Mutations in a minibinder against a sigma 54 modulation protein

The target is the sigma 54 modulation protein / S30EA ribosomal protein from Alphaproteobacteria, or possibly one domain of it. Its site spans several strands, a loop and part of a helix, and is rich in charged side chains. The 91-residue binder meets it through helices 1 and 4.

Target sequence: MQIQINTDHNIQGDDRVAEVCEQIVTDALAPISSRLTRVEVHIKDIRGPKGGEDIRATVEARPEGLRPYAAHHDATDIKVALRQAAKKLKQRLDAEFGKLASH

Starting design: SLEELYEAEIDRIFWQYLPKAKDLFDKAKTPEELFEALEKVKAALEAKGYIPPEEDVAEFKEAVENGDDDDDILNDLLAVIYNAISAKVRQ

Predicted starting complex, target first:
Amino acid sequence: MQIQINTDHNIQGDDRVAEVCEQIVTDALAPISSRLTRVEVHIKDIRGPKGGEDIRATVEARPEGLRPYAAHHDATDIKVALRQAAKKLKQRLDAEFGKLASH
Amino acid sequence: SLEELYEAEIDRIFWQYLPKAKDLFDKAKTPEELFEALEKVKAALEAKGYIPPEEDVAEFKEAVENGDDDDDILNDLLAVIYNAISAKVRQ
Repeated sequence: MQIQINTDHNIQGDDRVAEVCEQIVTDALAPISSRLTRVEVHIKDIRGPKGGEDIRATVEARPEGLRPYAAHHDATDIKVALRQAAKKLKQRLDAEFGKLASH
Repeated sequence: SLEELYEAEIDRIFWQYLPKAKDLFDKAKTPEELFEALEKVKAALEAKGYIPPEEDVAEFKEAVENGDDDDDILNDLLAVIYNAISAKVRQ
């Protein structure tokens, strides 16, 4: 499973942030990682004029032999946003894999 | 096998389109802007001979009009891109 981490240029801590994000995605998707060709993560600063949930994490994956799927979550913390996005993506992929007879 | 070759080619092309499509999607804040994002993605695909299936385009537009969740709308956009590429590669 190839993982690409993309962060908004407004978000600092490049190498350390990428390592944490890669670990979060690897842990969340580990049970199905052998079925995924590539995973991309996008971390964006979505701060508007008023604060709140400032971070959007999006995880995109293509399962072998299937179309791609994505999920996102907005939170104030990168790790929270990414854990929730990866969890939602895994739930979506588990459902799609369940529709296909495993052979 | 032939199927494995098709899958690899489709995947290689799909990931080239994803960054621009995701950027357009993320910047779109209204239904009108989402329709514009779809049209830009369609234009980019059609310029290379990838014809989005009408059913997939209609699903995206319906999801936008119904106010569906952003994940569902994004997934419809990904399907538009992937299926346009797949149809051309498998010709």

All structures and binding effects described here are computed predictions, and none is a measurement. Each step makes a mutation in the working design, meaning the best binder so far, and is compared with it.

Step 1. Q: Is D26F predicted to strengthen or weaken binding? A: It is predicted to strengthen it greatly, and it joins the working design. In binder helix 1, Asp26 only grazes target Lys44, whereas Phe26 rests against target Arg56 and His72. The broad ring probably covers surface that aspartate cannot reach. Binder Lys22 also shifts from target Thr58 to His42 and Glu60.

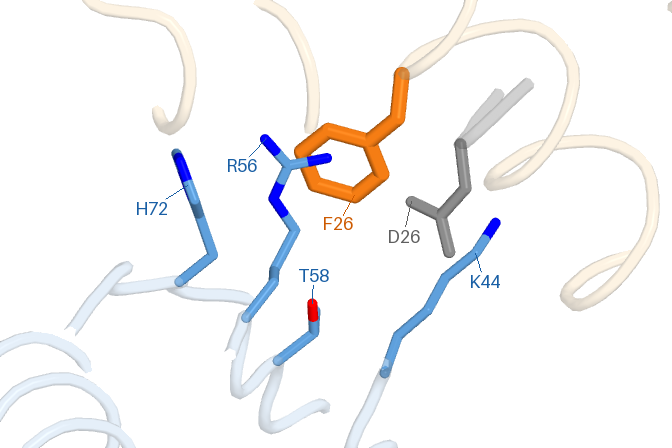
D26F, with the old side chain gray, the new one orange, and target Lys44, Arg56, Thr58 and His72 blue. These views use one predicted model apiece and draw its polar contacts as dashes; some don't hold up in repeat predictions, and the text doesn't count them.

Step 2. Q: Would F14W be worth keeping? A: No, predicted binding declines sharply. Either ring in helix 1 lies against target Pro68. Binder Tyr82 gains contacts with target Arg62 and Leu66, while binder Glu7 loses its hydrogen bond to the backbone of target Gly65. Tryptophan may be too bulky, but the contacts do not explain so large a drop.

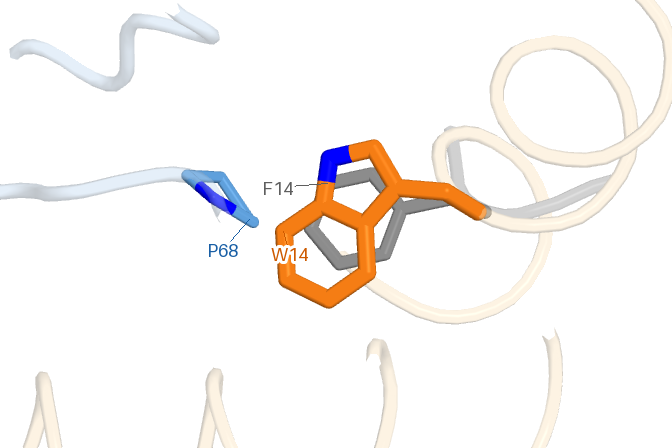
F14W beside target Pro68.

Step 3. Q: How does the A79R variant bind compared with the working design? A: It is expected to bind more weakly. Ala79 in binder helix 4 sits against target Arg67. Arginine keeps that contact but brings like charges together, so repulsion is a likely cause.

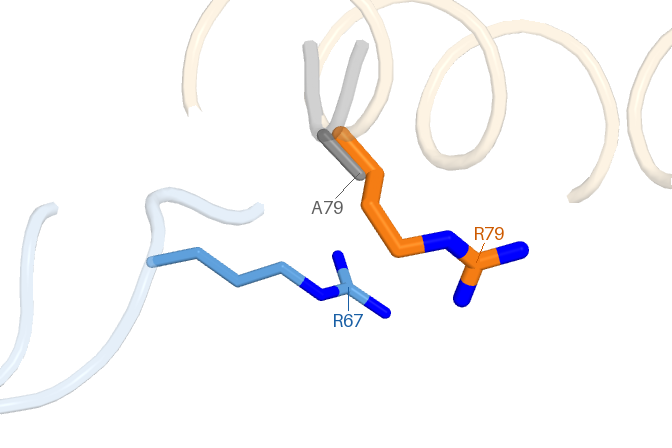
A79R beside target Arg67.

Step 4. Q: In which direction, if any, does D71N move binding? A: Downward: predicted binding deteriorates. Asp71 in binder helix 4 touches target Ala71, hydrogen-bonds to the backbone and side chain of His72, and forms a salt bridge with Lys88. Neutral asparagine retains the hydrogen bonds but loses the bridge, suggesting that the charge pairing matters.

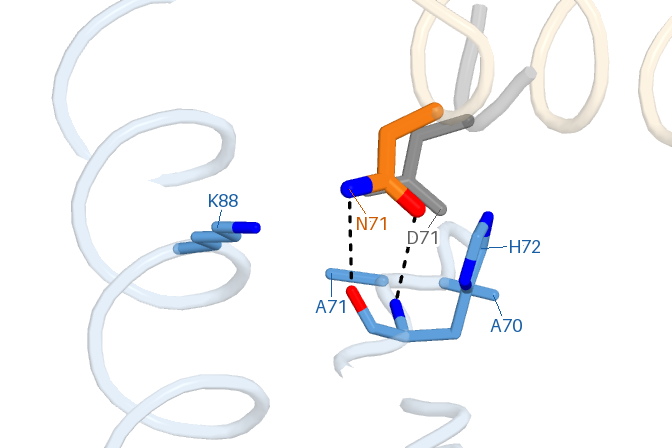
D71N with target Ala70, Ala71, His72 and Lys88.

Step 5. Q: Would the A79S variant bind less well than the working design? A: Yes, less well, as modelled. Serine replaces alanine's packing against target Arg67 with a hydrogen bond, while binder Asn75 loses its contacts with target Arg67 and Tyr69. The new bond seems not to repay that disturbance.

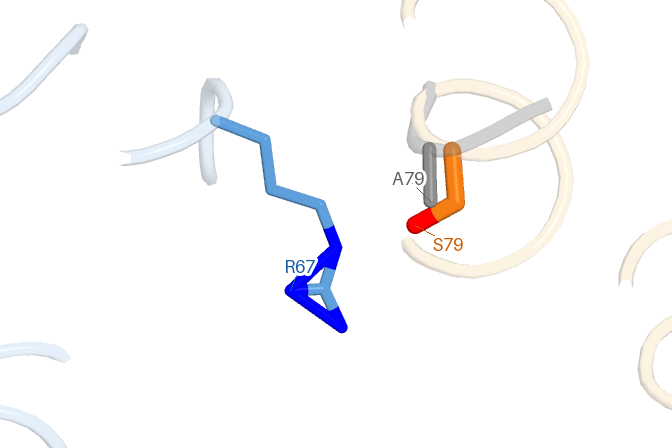
A79S next to target Arg67.

Step 6. Q: Is D71E predicted to improve on the working design? A: No, it is a predicted setback. Glutamate preserves the negative charge and the hydrogen bonds to target His72, yet the salt bridge to target Lys88 disappears. The longer side chain apparently positions its charge less well.

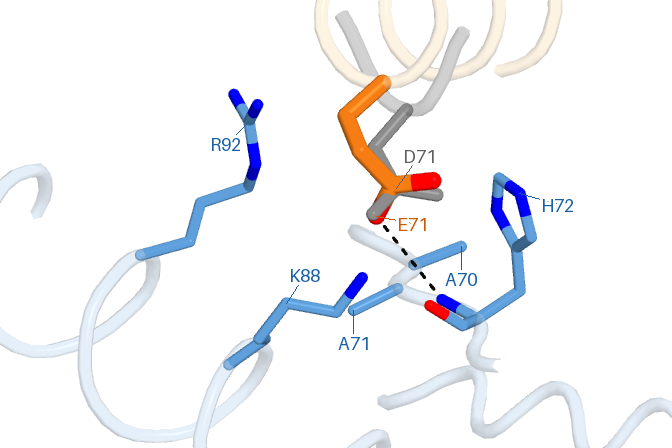
D71E with target Ala71, His72, Lys88 and Arg92.

Step 7. Q: Is D71F expected to strengthen or weaken binding? A: It is expected to weaken it greatly. The variant cannot be placed reliably on the target, so its contacts are unknown. Phenylalanine lacks the carboxylate that engages target His72 and Lys88, which may account for the loss.

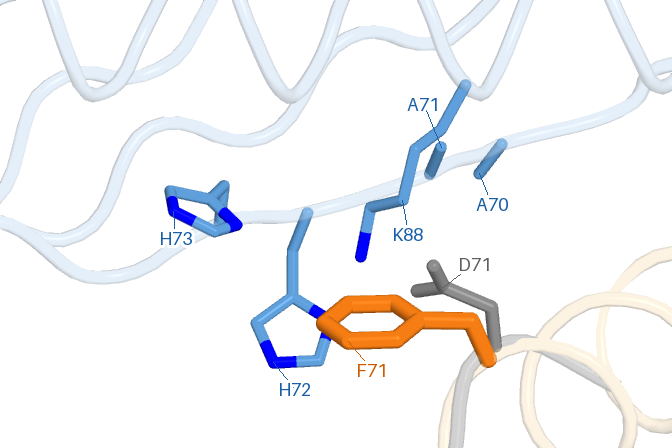
D71F laid onto the earlier design's pose, with target Ala71, His72, His73 and Lys88.

Step 8. Q: If L78F were adopted, would it be worth keeping? A: No, computed binding declines. Leu78 in binder helix 4 only brushes the target from Arg67 to Ala70. Phenylalanine presses against target Glu60, Pro68, Tyr69 and Ala70, but binder Leu18 and Lys22 lose packing against target Glu60 and His42, respectively. The added bulk may unsettle helix 1.

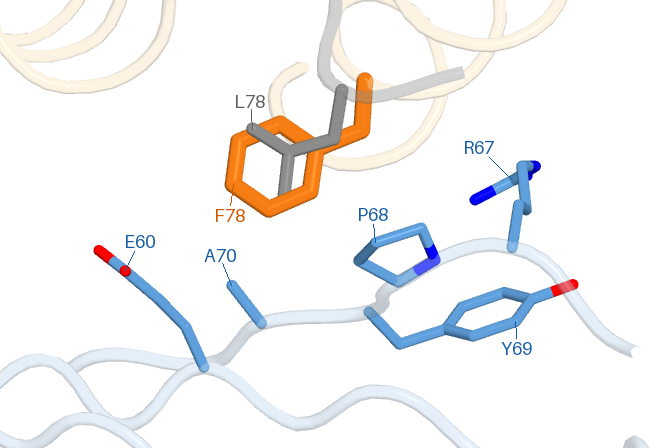
L78F with target Glu60, Arg67, Pro68, Tyr69 and Ala70.

Step 9. Q: How does the N75E variant compare with the working design? A: It is predicted to bind far more weakly. Asn75 in binder helix 4 touches target Tyr69, Ala70 and Arg92, hydrogen-bonds to the Ala70 backbone, and bonds through its own backbone to Arg67. The variant yields no trustworthy bound arrangement. Glutamate is longer and lacks the amide's hydrogen-bond donor, so it may fit this strand poorly.

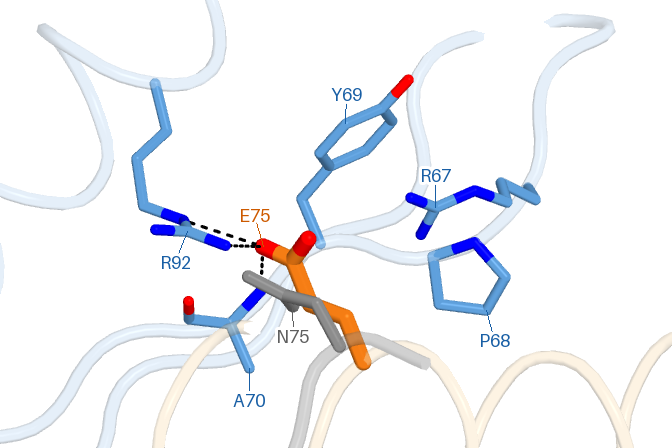
N75E with target Arg67, Tyr69, Ala70 and Arg92.

Step 10. Q: Which way, if at all, does N75I shift binding? A: Steeply downward, by prediction. Isoleucine keeps only the contact with target Tyr69, giving up the hydrogen bonds to Arg67 and Ala70. Nonpolar packing appears to be a poor substitute for them.

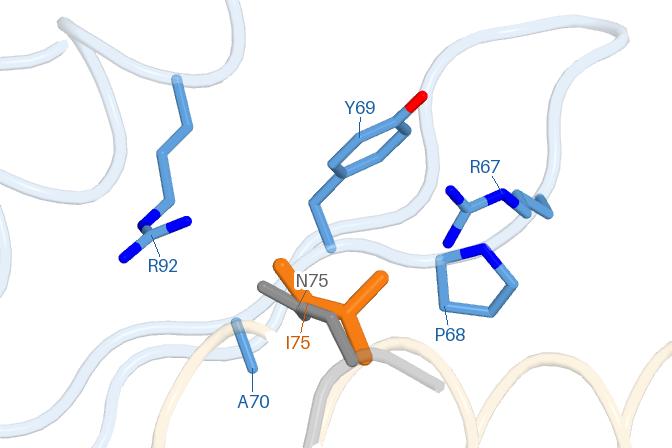
N75I with target Arg67, Tyr69, Ala70 and Arg92.

Step 11. Q: Would the Y82Q variant bind less well than the working design? A: Yes, predicted binding is much weaker. Tyr82 in binder helix 4 lies against target Arg62, Arg67 and Pro68. Glutamine trades the Arg62 packing for a hydrogen bond. Binder Glu7 loses its links to target Arg62 and Gly65, although binder Asp11 gains a salt bridge to target Arg38. The ring probably supports this patch better than a flexible amide does.

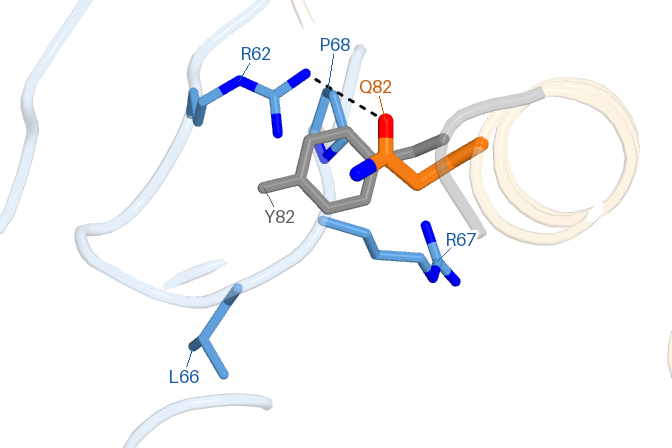
Y82Q with target Arg62, Leu66, Arg67 and Pro68.

Step 12. Q: Is N75Y predicted to be an improvement? A: No, it is a large predicted setback. No dependable placement emerges, so no new contacts can be described. Tyrosine is plausibly too large for the spot where asparagine meets the backbone of target Ala70.

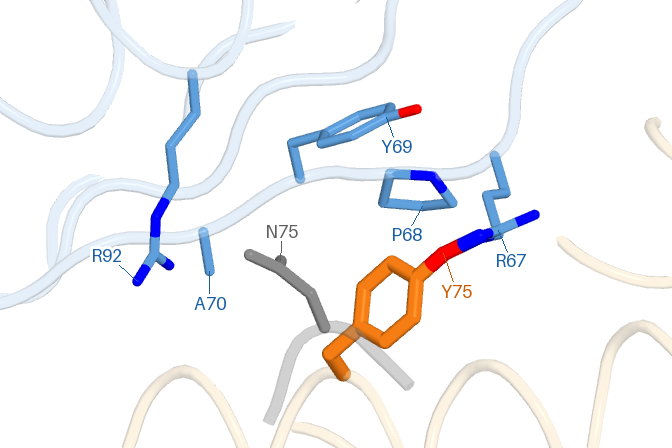
N75Y with target Arg67, Tyr69, Ala70 and Arg92.

Step 13. Q: Is D71G predicted to strengthen or weaken binding? A: It is predicted to weaken it severely. With no side chain, glycine only skims target His72, and the hydrogen bonds, Ala71 packing and Lys88 salt bridge all vanish. Asparagine and glutamate cost less, perhaps because they retain the His72 bonds.

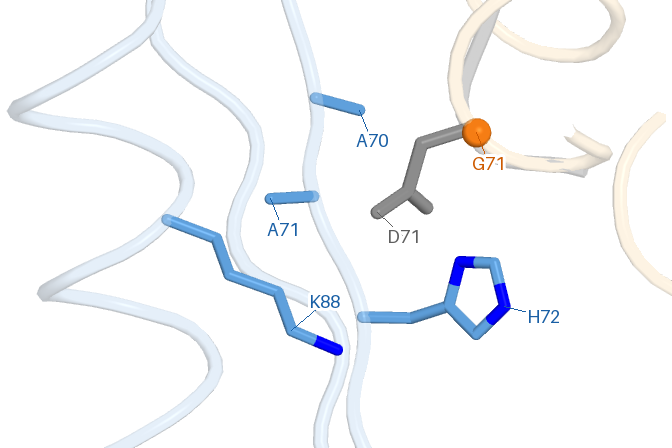
D71G with target Ala70, Ala71, His72 and Lys88.

Step 14. Q: Would L18K be worth adopting? A: No, modelled binding falls sharply. Leu18 in binder helix 1 rests against target Glu60. Lysine keeps that contact and adds salt bridges to target Glu40 and Glu60, but binder Glu7, Trp15 and Lys22 lose interactions with the target. The bridges may not offset those losses and the cost of drawing a charge out of water.

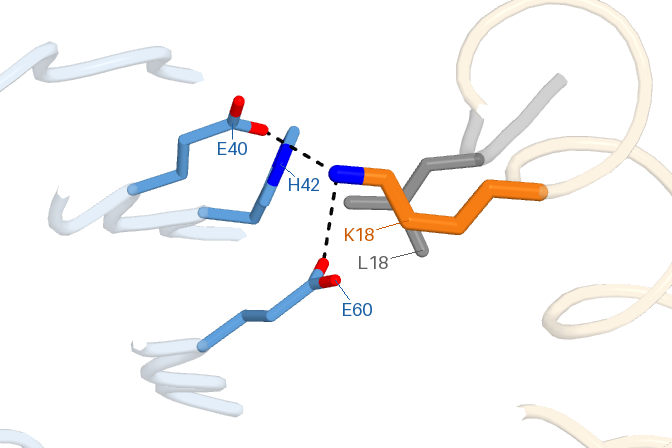
L18K with target Glu40, His42 and Glu60.

Step 15. Q: How does the E7S variant bind relative to the working design? A: More weakly, according to the prediction. Glu7 in binder helix 1 forms a salt bridge with target Arg62 and a hydrogen bond to the Gly65 backbone. Short, neutral serine makes neither and scarcely reaches Arg62, which likely explains the decline.

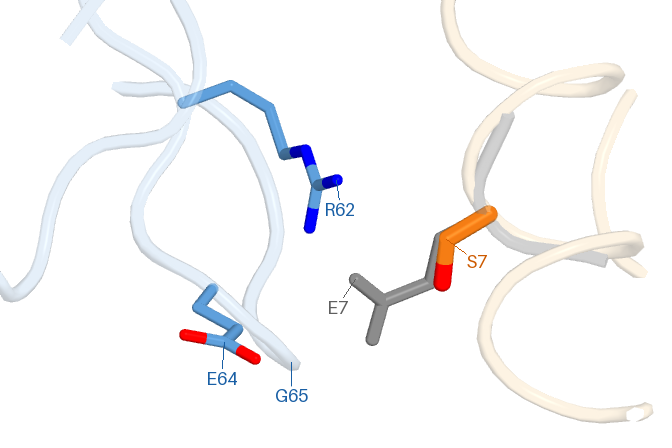
E7S with target Arg62, Glu64 and Gly65.

Step 16. Q: In which direction, if any, does K22L move binding? A: Upward: predicted binding improves, and the mutation is carried forward. Lys22 in binder helix 1 has a hydrogen bond to target His42 and a salt bridge to Glu60. Leucine gives these up and nestles against target His42 and Thr58. A nonpolar side chain may cover these strands at less cost in shedding water.

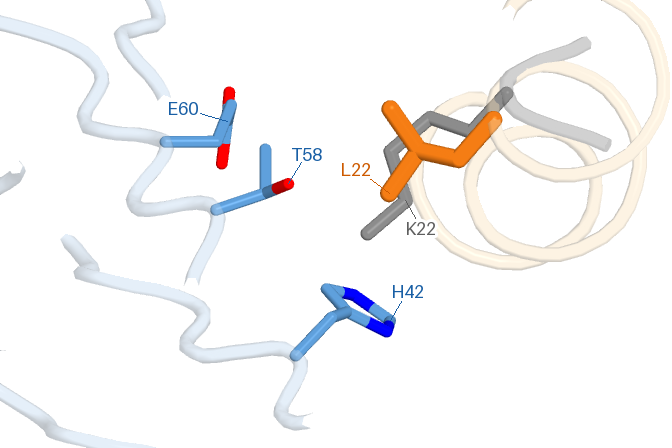
K22L with target His42, Thr58 and Glu60.

Step 17. Q: Would the W15R variant bind less well than the working design? A: No, it is predicted to bind better, and it is kept. Trp15 in binder helix 1 lies against target Arg38 and Glu40. Arginine preserves that packing and adds a salt bridge to target Glu40 and a hydrogen bond to Gln4. These gains seem to outweigh the nearby positive charge of Arg38.

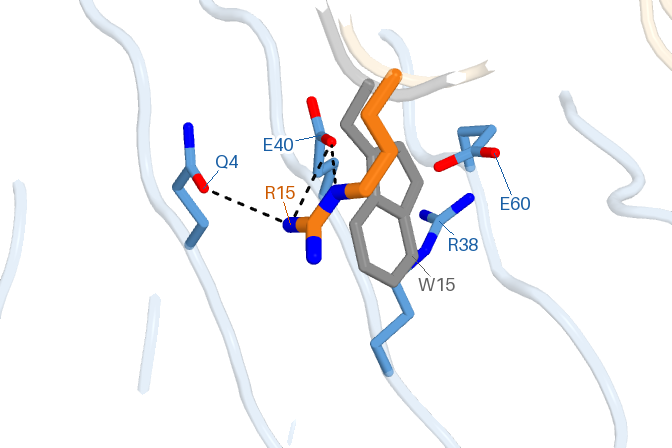
W15R with target Gln4, Arg38, Glu40 and Glu60.

The best design overall carries W15R/K22L/D26F. It is predicted to bind far better than the start, and its interface is modelled with confidence.

Final design: SLEELYEAEIDRIFRQYLPKALDLFFKAKTPEELFEALEKVKAALEAKGYIPPEEDVAEFKEAVENGDDDDDILNDLLAVIYNAISAKVRQ

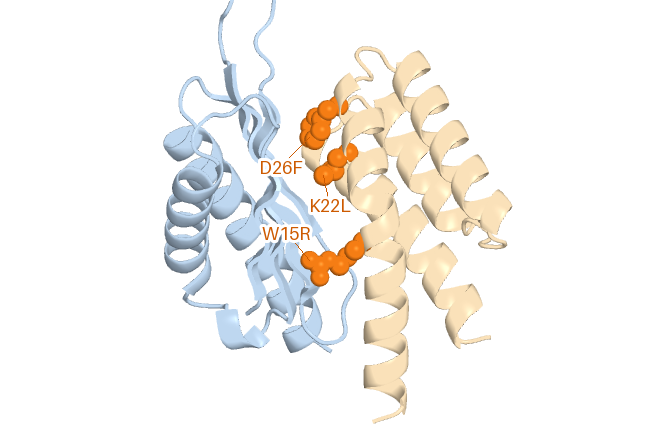
The final complex, with the target pale blue, the binder pale orange and the W15R/K22L/D26F side chains as orange spheres.

What does this target want from a binder? On helix 1, the predictions favor Phe26 against target Arg56 and His72, nonpolar Leu22 over target His42 and Thr58, and positive Arg15 beside target Glu40. They also prefer acidic Glu7 for target Arg62, leucine over lysine at position 18, and phenylalanine over tryptophan at 14.

On helix 4, they favor short, polar side chains at 71 and 75: aspartate to engage target His72 and Lys88, and asparagine to meet the backbone of target Ala70. Every replacement tried at either position lowers predicted binding. Small Ala79 and aromatic Tyr82 suit the target loop around Arg67.

The predictions argue against extra bulk at binder position 78 and against a positive charge or hydroxyl at 79. They also caution against judging a mutation by its new contacts alone, since a gain at one residue can come with losses among its neighbors.